Student: The target is a CarD-like/TRCF RNAP-interacting domain-containing protein from the Patescibacteria group.

Target sequence: MFKVGELLVRFGKILQVTEVKIDCLVLRPFFNSKSSHDLTYSIPNQNLKSGRLRRLVTKKQLELLFTNIFKKTSTAKEINVTESKVSLRSNDLADSLQLIKNLWVEKQTHAGFLPGGRLSLYQQALNQVSEEIAAVKGTLPDEAKLLVLTSLSKGQKLPTVVN

Starting minibinder: SKEEEKKAFREAWDISKELEDATDEKDQKRLLKELLKAMIKYAKIKGNKRVYEFASKEEESLQ

The two are predicted to dock like this:
Amino acid sequence: MFKVGELLVRFGKILQVTEVKIDCLVLRPFFNSKSSHDLTYSIPNQNLKSGRLRRLVTKKQLELLFTNIFKKTSTAKEINVTESKVSLRSNDLADSLQLIKNLWVEKQTHAGFLPGGRLSLYQQALNQVSEEIAAVKGTLPDEAKLLVLTSLSKGQKLPTVVN
Amino acid sequence: SKEEEKKAFREAWDISKELEDATDEKDQKRLLKELLKAMIKYAKIKGNKRVYEFASKEEESLQ
Repeated sequence: MFKVGELLVRFGKILQVTEVKIDCLVLRPFFNSKSSHDLTYSIPNQNLKSGRLRRLVTKKQLELLFTNIFKKTSTAKEINVTESKVSLRSNDLADSLQLIKNLWVEKQTHAGFLPGGRLSLYQQALNQVSEEIAAVKGTLPDEAKLLVLTSLSKGQKLPTVVN
Repeated sequence: SKEEEKKAFREAWDISKELEDATDEKDQKRLLKELLKAMIKYAKIKGNKRVYEFASKEEESLQ
């Protein structure tokens, strides 16, 4: 049951409910530029249950995600671009944060370089999580991006060189 | 002022981009400390308690 003014998440985009109709929700982007058109979305009621639209994570859930994903040491793993695109379309913050962490670790093992399209996926994932984090914390998306990068950097421990 | 705010944010943002590309541990530690100080400066100018509290807490935990 959604109400006017509520913030919802659709694939990393934060939408605000502007109207509750009998058969759909009408929403607008919450974080939009002054130069963009007034975009509106009508989402039929049948799509509300498919997981294509969800509420924001709570502040407590967000803290747990940062702790569980960013403060743990990770090993590099092979990244598949197609699988990574699927992860971004899961509409799940934990999946997106995990993808960012995996790509961050890959970047660190390749002297700061992400090959192929993985850099684009990394930036897309960062932009998507930054909107939800901003909405949860009451900041701007670019401020939230600083919070994410800080947490990634603080959680990274480089091994000493061993023979 | 808005001009001071924009400059302070850009400073923090530029440091964050340098940190994002850093791979040497000494550089990462130095840049993280610089980023946190820049974020605190920005937060004071803007009056943003949420960013201020985050950056202050993270800076303390590095001591």

Tutor: Every structure and every verdict on binding here comes from computation, not measurement.

Student: What does p.Arg50Lys + p.Glu58Gly do to the binder?

Tutor: It is predicted to be damaging. In helix 3, Arg50 hydrogen-bonds to the backbone of target Lys137, whereas Lys50 rests on target Thr139, near the like charge of target Lys59. Gly58 gives up Glu58's salt bridge to target Lys154, and binder Leu32 and Leu62 also lose packing. Either substitution could be responsible. The starting design remains the incumbent.

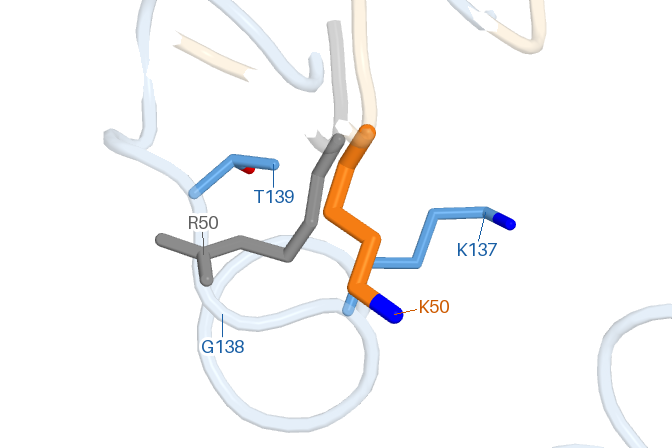
Position 50 in p.Arg50Lys, with the old side chain gray, the new one orange, and target Lys137, Gly138 and Thr139 blue. Each close-up shows one of several predicted models, with close polar atoms joined by dashes; the discussion ignores those that don't recur across predictions.

Student: And p.Leu32Ala + p.Phe54Ile?

Tutor: This variant is predicted to be severely damaging, with no reliable bound arrangement. In the incumbent, Leu32 of helix 2 lies against target Thr150 and Lys154, while Phe54 of helix 3 covers target Leu147 and Thr150. Both replacements are smaller and may leave that surface poorly covered.

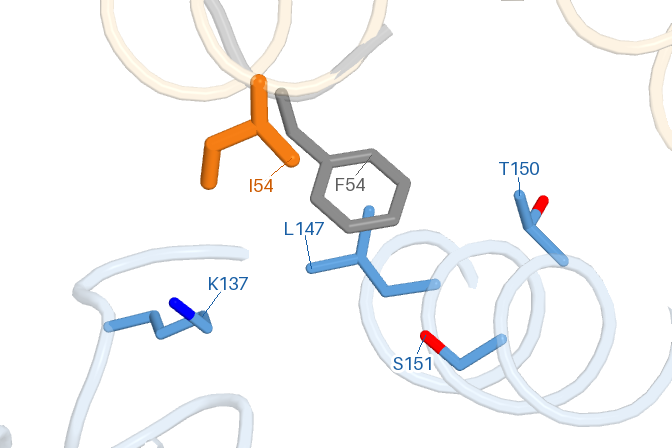
p.Phe54Ile, overlaid on the incumbent's pose, near target Leu147 and Thr150.

Student: How does p.Asp21Gln + p.Lys46Tyr fare?

Tutor: It is predicted to be highly damaging, and the binder finds no convincing placement. Asp21 in helix 1 normally forms a salt bridge with target Lys107, and Lys46 in helix 2 with target Glu143. Neutral replacements cannot supply those charge pairs, though which loss matters is unclear.

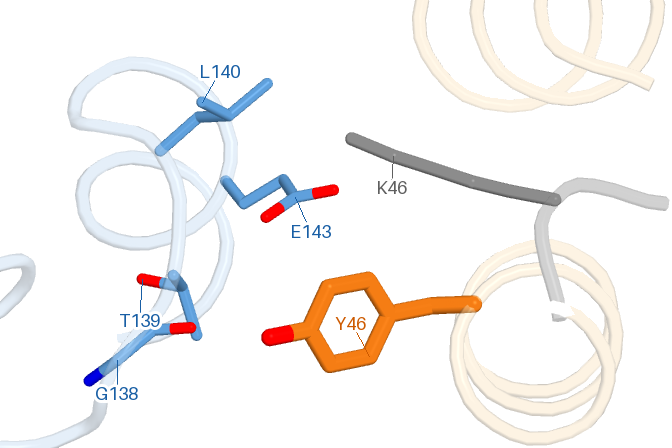
p.Lys46Tyr, overlaid on the incumbent's pose, near target Thr139 and Glu143.

Student: What about p.Phe9Leu + p.Ala12Pro?

Tutor: Severe damage is predicted, leaving no dependable complex. Both sit in helix 1, where Phe9 presses on target Asp142 and Leu146, and Ala12 only grazes that leucine. Leucine offers less surface than phenylalanine, and proline, lacking a backbone amide hydrogen, may disrupt the helix.

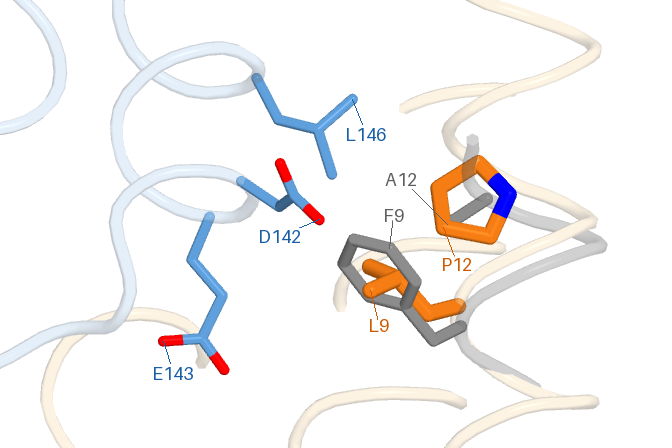
p.Phe9Leu + p.Ala12Pro beside target Asp142, Glu143 and Leu146.

Student: What comes of p.Met39Thr + p.Glu58Phe?

Tutor: The pair is predicted to be strongly damaging, with the docking left uncertain. Met39 reaches from helix 2 to target Leu146, which short, branched threonine may fail to do. Phenylalanine at 58 cannot replace the charge pairing with target Lys154.

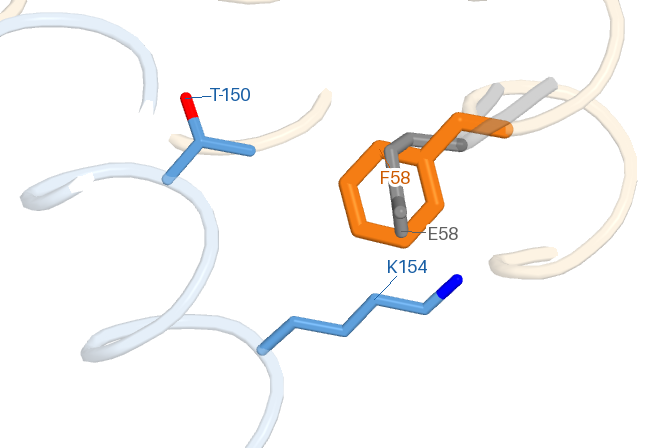
p.Glu58Phe, overlaid on the incumbent's pose, near target Thr150 and Lys154.

Student: And p.Tyr42Phe + p.Leu62Phe?

Tutor: This is predicted to be very damaging, and no trustworthy complex emerges. Tyr42 in helix 2 rests on target Glu143 and hydrogen-bonds to it, a bond phenylalanine cannot make. Leu62, in the binder's tail, leans on target Lys154, where a ring might fit poorly.

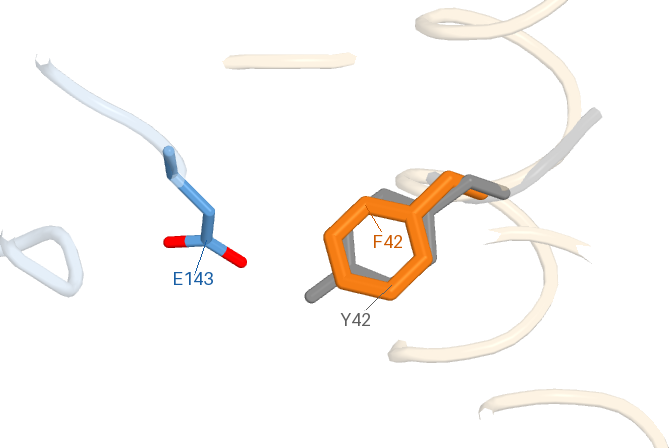
p.Tyr42Phe, overlaid on the incumbent's pose, near target Glu143.

Student: What happens with p.Phe9Lys + p.Phe54Ile?

Tutor: The variant is predicted to be severely damaging, with no settled binding mode. It removes the rings covering target Leu146 and Leu147, and puts a charge near the former. Ile54 has now appeared in two damaging variants, but never alone, so its share is unknown.

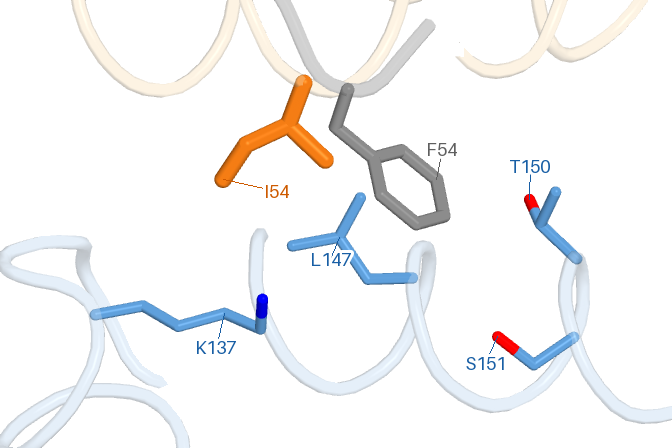
p.Phe54Ile among target Lys137, Leu147, Thr150 and Ser151.

Student: How about p.Glu20Ile + p.Leu32Ile?

Tutor: Together they are predicted to be highly damaging, and the interface becomes uncertain. Glu20 in helix 1 hydrogen-bonds to target Tyr122, rests against target Leu149, and bonds through its backbone to target Lys107. Isoleucine has no polar tip to offer the tyrosine. At 32, its branching near the backbone may spoil the fit against target Thr150 and Lys154.

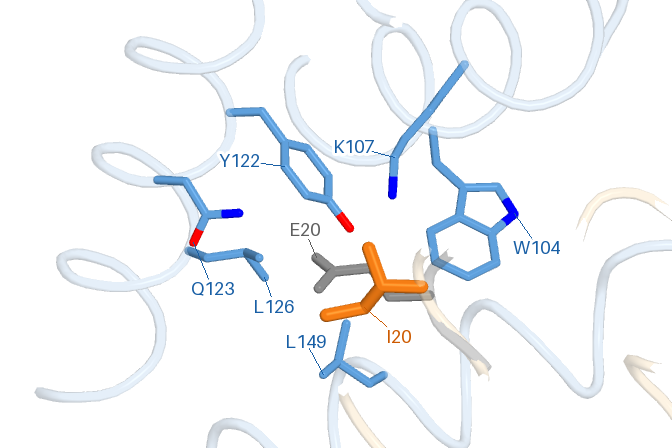
p.Glu20Ile, overlaid on the incumbent's pose, near target Lys107, Tyr122 and Leu149.

Student: What does p.Leu19Ser + p.Asn48Val give?

Tutor: It is predicted to be badly damaging, without a credible bound structure. Leu19 in helix 1 contacts target Ser153, and Asn48, in the loop before helix 3, hydrogen-bonds to target Glu143. Serine probably sacrifices packing, while valine cannot make that side-chain bond and may strain the turn.

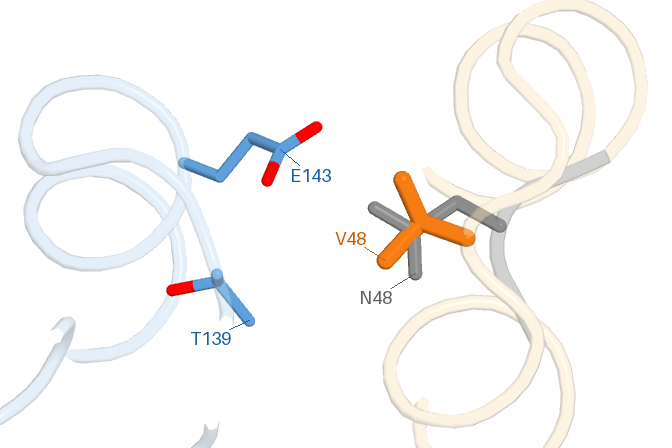
p.Asn48Val, overlaid on the incumbent's pose, near target Thr139 and Glu143.

Student: And p.Glu20Arg + p.Ser61Gln?

Tutor: Heavy damage is predicted, with no clear placement on the target. Arginine reverses the charge at 20, near target Lys107, which may cause repulsion. Ser61 in helix 3 hydrogen-bonds to target Lys154; glutamine could in principle do likewise, but its reach differs.

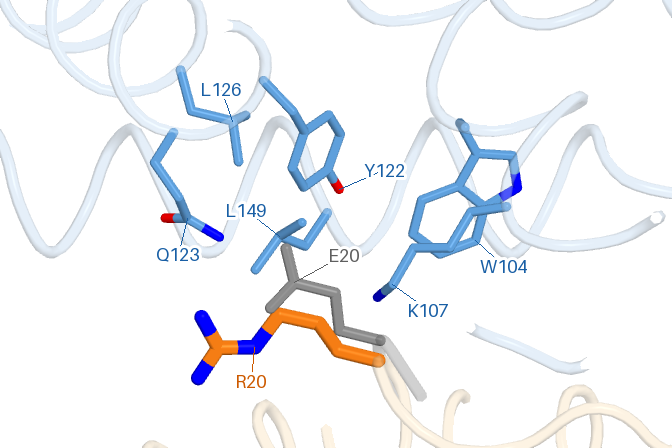
p.Glu20Arg, overlaid on the incumbent's pose, near target Lys107, Tyr122 and Leu149.

Student: What of p.Tyr42Phe + p.Ser61Gly?

Tutor: This variant is predicted to be severely damaging and yields no reliable complex. Each substitution removes a hydroxyl, at 42 the one bonded to target Glu143 and at 61 the one bonded to target Lys154. Glycine may also fray the end of helix 3.

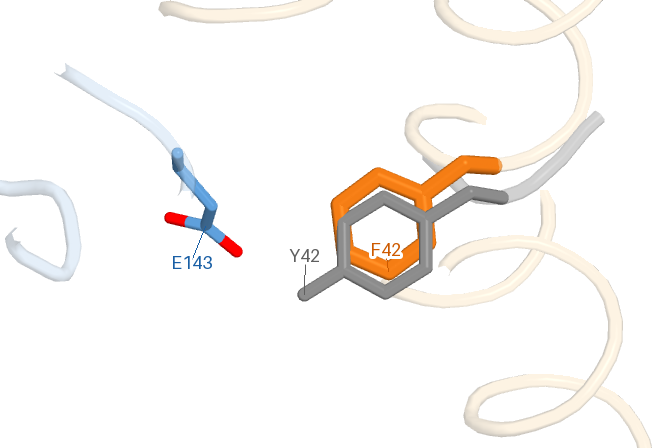
p.Tyr42Phe beside target Glu143.

Student: How does p.Phe9Trp + p.Leu35Phe do?

Tutor: It is predicted to be strongly damaging, leaving the binder's position in doubt. Phe9 already lies against target Leu146, while Leu35 in helix 2 only brushes target Leu146 and Thr150. Larger rings might crowd the interface or the binder's own core, but the contacts do not settle this.

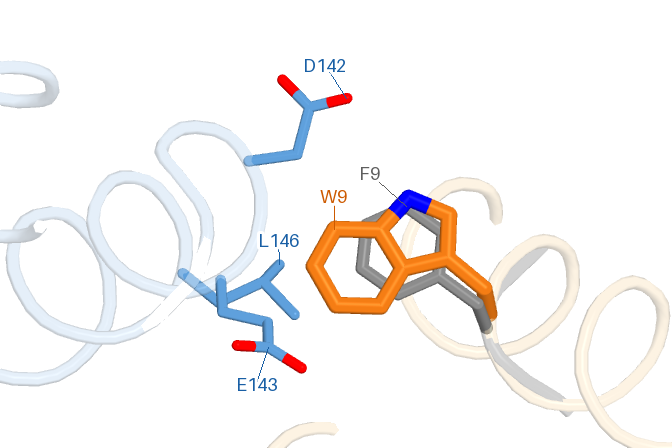
p.Phe9Trp, overlaid on the incumbent's pose, near target Asp142, Glu143 and Leu146.

Student: And p.Glu20Lys + p.Asp24Met?

Tutor: These are predicted to be very damaging, with no convincing docking. Asp24 sits in a loop without lasting target contact, so suspicion falls on replacing Glu20, the partner of target Tyr122, with a positive charge. Still, Asp24 might help stabilize the start of helix 2.

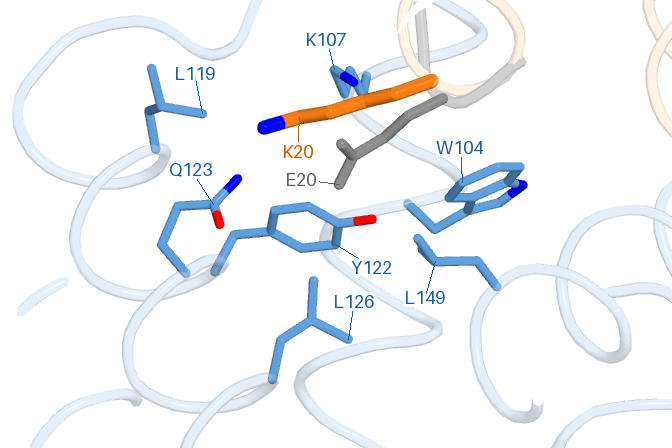
p.Glu20Lys, overlaid on the incumbent's pose, near target Lys107, Tyr122 and Leu149.

Student: What is the outcome for p.Glu25His + p.Glu58Gln?

Tutor: It is predicted to be severely damaging. His25 in helix 2 settles against target Leu158, which Glu25 only skims. Gln58 hydrogen-bonds to target Lys154 in place of the salt bridge. Leaving that lysine without a charged partner may be costly, although these modest contact changes hardly explain so large a drop.

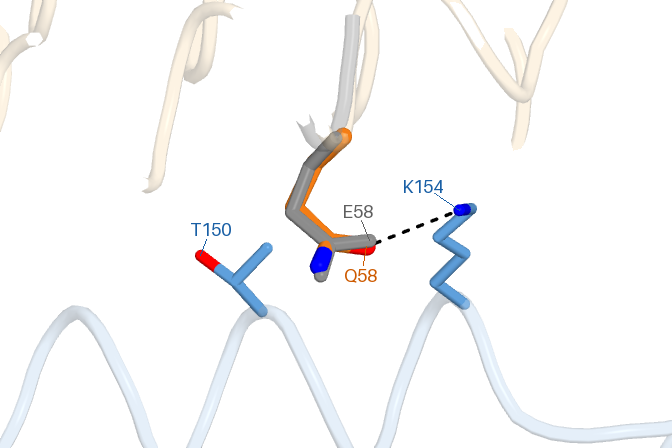
p.Glu58Gln beside target Thr150 and Lys154.

Student: What about p.Glu58Asn + p.Ser61Glu?

Tutor: This variant is predicted to be advantageous and becomes the incumbent. Asn58 hydrogen-bonds to target Lys154 and nestles against target Thr150. Glu61, a helical turn along, replaces serine's hydrogen bond with packing and a salt bridge to the same lysine. Binder Glu20 also gains a backbone bond to target Gln108. The earlier substitutions at 58 removed the acid without replacing it, which suggests that Lys154 favors an acidic partner but accepts it from another position. Neither substitution can be credited alone.

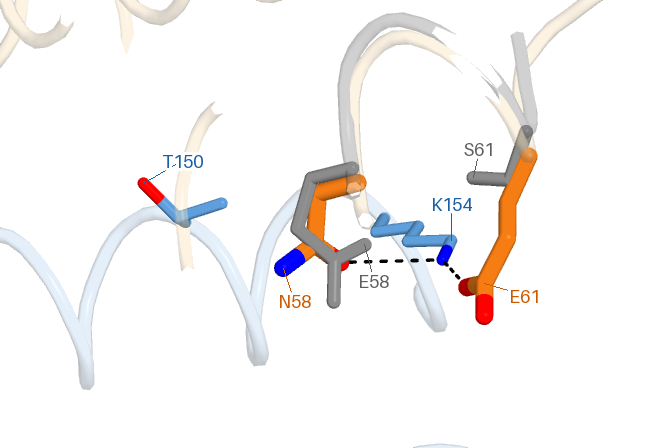
p.Glu58Asn + p.Ser61Glu beside target Thr150 and Lys154.

Student: And p.Ser16Leu + p.Tyr42Trp on that incumbent?

Tutor: The combination is predicted to be advantageous, so both are carried forward. Ser16 in helix 1 scarcely reaches target Leu146 and Leu149, whereas Leu16 packs against both. Trp42 gives up the hydrogen bond to target Glu143 but spreads over that residue and target Leu146 and Leu147. Broader nonpolar coverage plausibly explains the gain. Phenylalanine at 42 may have been too small to offset the lost bond, though its accompanying substitutions differed.

The binder also shifts. Its Trp13 reaches target Leu149 and its Leu19 reaches target Lys157, while its Glu5 approaches the like charge of target Glu143. Binder Phe9 leaves target Asp142, and binder Glu20 loses its bonds to target Gln108 and Tyr122, so these appear dispensable in the new arrangement.

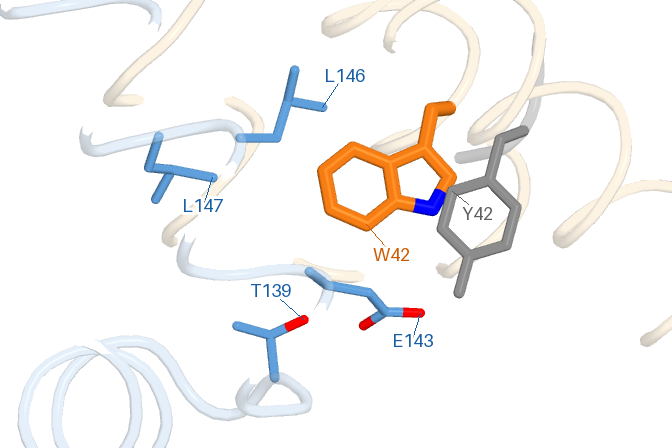
p.Tyr42Trp among target Thr139, Glu143, Leu146 and Leu147.

Student: How does p.Glu25Ala + p.Arg50Leu compare?

Tutor: It is predicted to be damaging, so the incumbent stands. Ala25 loses a faint contact with target Leu158 and Pro159. Leu50 packs against target Lys137, Thr139 and Leu147 and avoids the repulsion from target Lys59, but forfeits Arg50's hydrogen bond to the backbone of target Val136. Binder Asn48 gains bonds to target Thr139 and Glu143, yet binder Leu16 slips off target Leu146 and binder Met39 off target Leu147. The lost backbone bond and looser central packing may outweigh the gains.

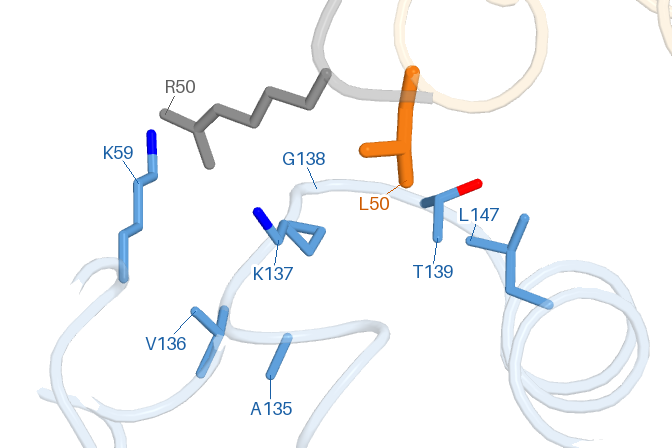
p.Arg50Leu among target Lys59, Val136, Lys137, Thr139 and Leu147.

Student: And p.Ala12Gln + p.Met39Pro?

Tutor: Severe damage is predicted, with no dependable bound structure. The incumbent's Met39 covers target Leu146, Leu147 and Thr150; proline probably loses that reach and kinks helix 2. Glutamine at 12 adds polar bulk beside target Leu146.

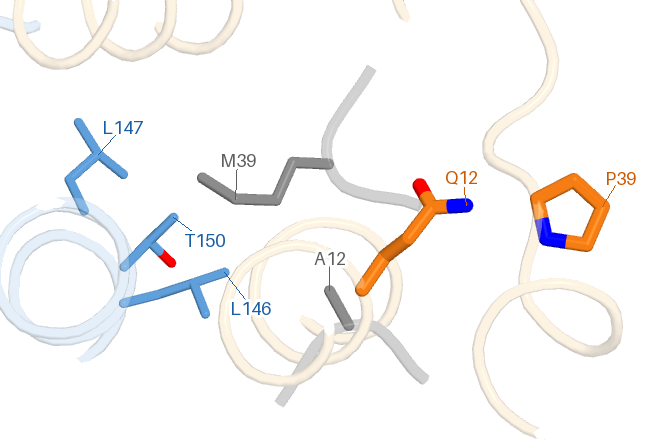
p.Met39Pro + p.Ala12Gln, overlaid on the incumbent's pose, near target Leu146, Leu147 and Thr150.

Student: Which design is best overall?

Tutor: The one carrying p.Ser16Leu + p.Tyr42Trp + p.Glu58Asn + p.Ser61Glu. Its modelled interface is confident, and it is predicted to bind far better than the starting design.

Final sequence: SKEEEKKAFREAWDILKELEDATDEKDQKRLLKELLKAMIKWAKIKGNKRVYEFASKNEEELQ

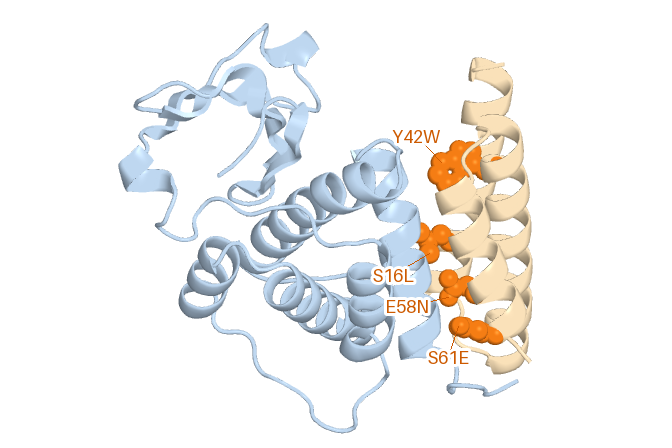
The final complex, with the target pale blue, the binder pale orange, and side chains that differ from the start as orange spheres.

Student: What does this target want from a binder?

Tutor: The predictions favor broad nonpolar coverage of the target helix bearing Leu146, Leu147, Leu149 and Thr150. The binder supplies it through aromatic Phe9, Trp13, Trp42 and Phe54 and aliphatic Leu16, Leu35 and Met39, with Leu19 and Leu32 continuing along the helix.

Around that patch, they favor matched polar partners: binder Glu61 and Asn58 for target Lys154, binder Lys46 for target Glu143, and binder Lys57 for target Glu63. Binder Asn48 and Arg50 hydrogen-bond to the target backbone from Val136 to Gly138.

They disfavor helical prolines, shrinking the central nonpolar side chains, replacing binder Glu20 with a basic or nonpolar residue, and leaving target Lys154 without an acid. Extra bulk appears useful at binder positions 16 and 42, but not at 9 and 35 together. Since the substitutions all come in pairs, each single-position preference remains an inference.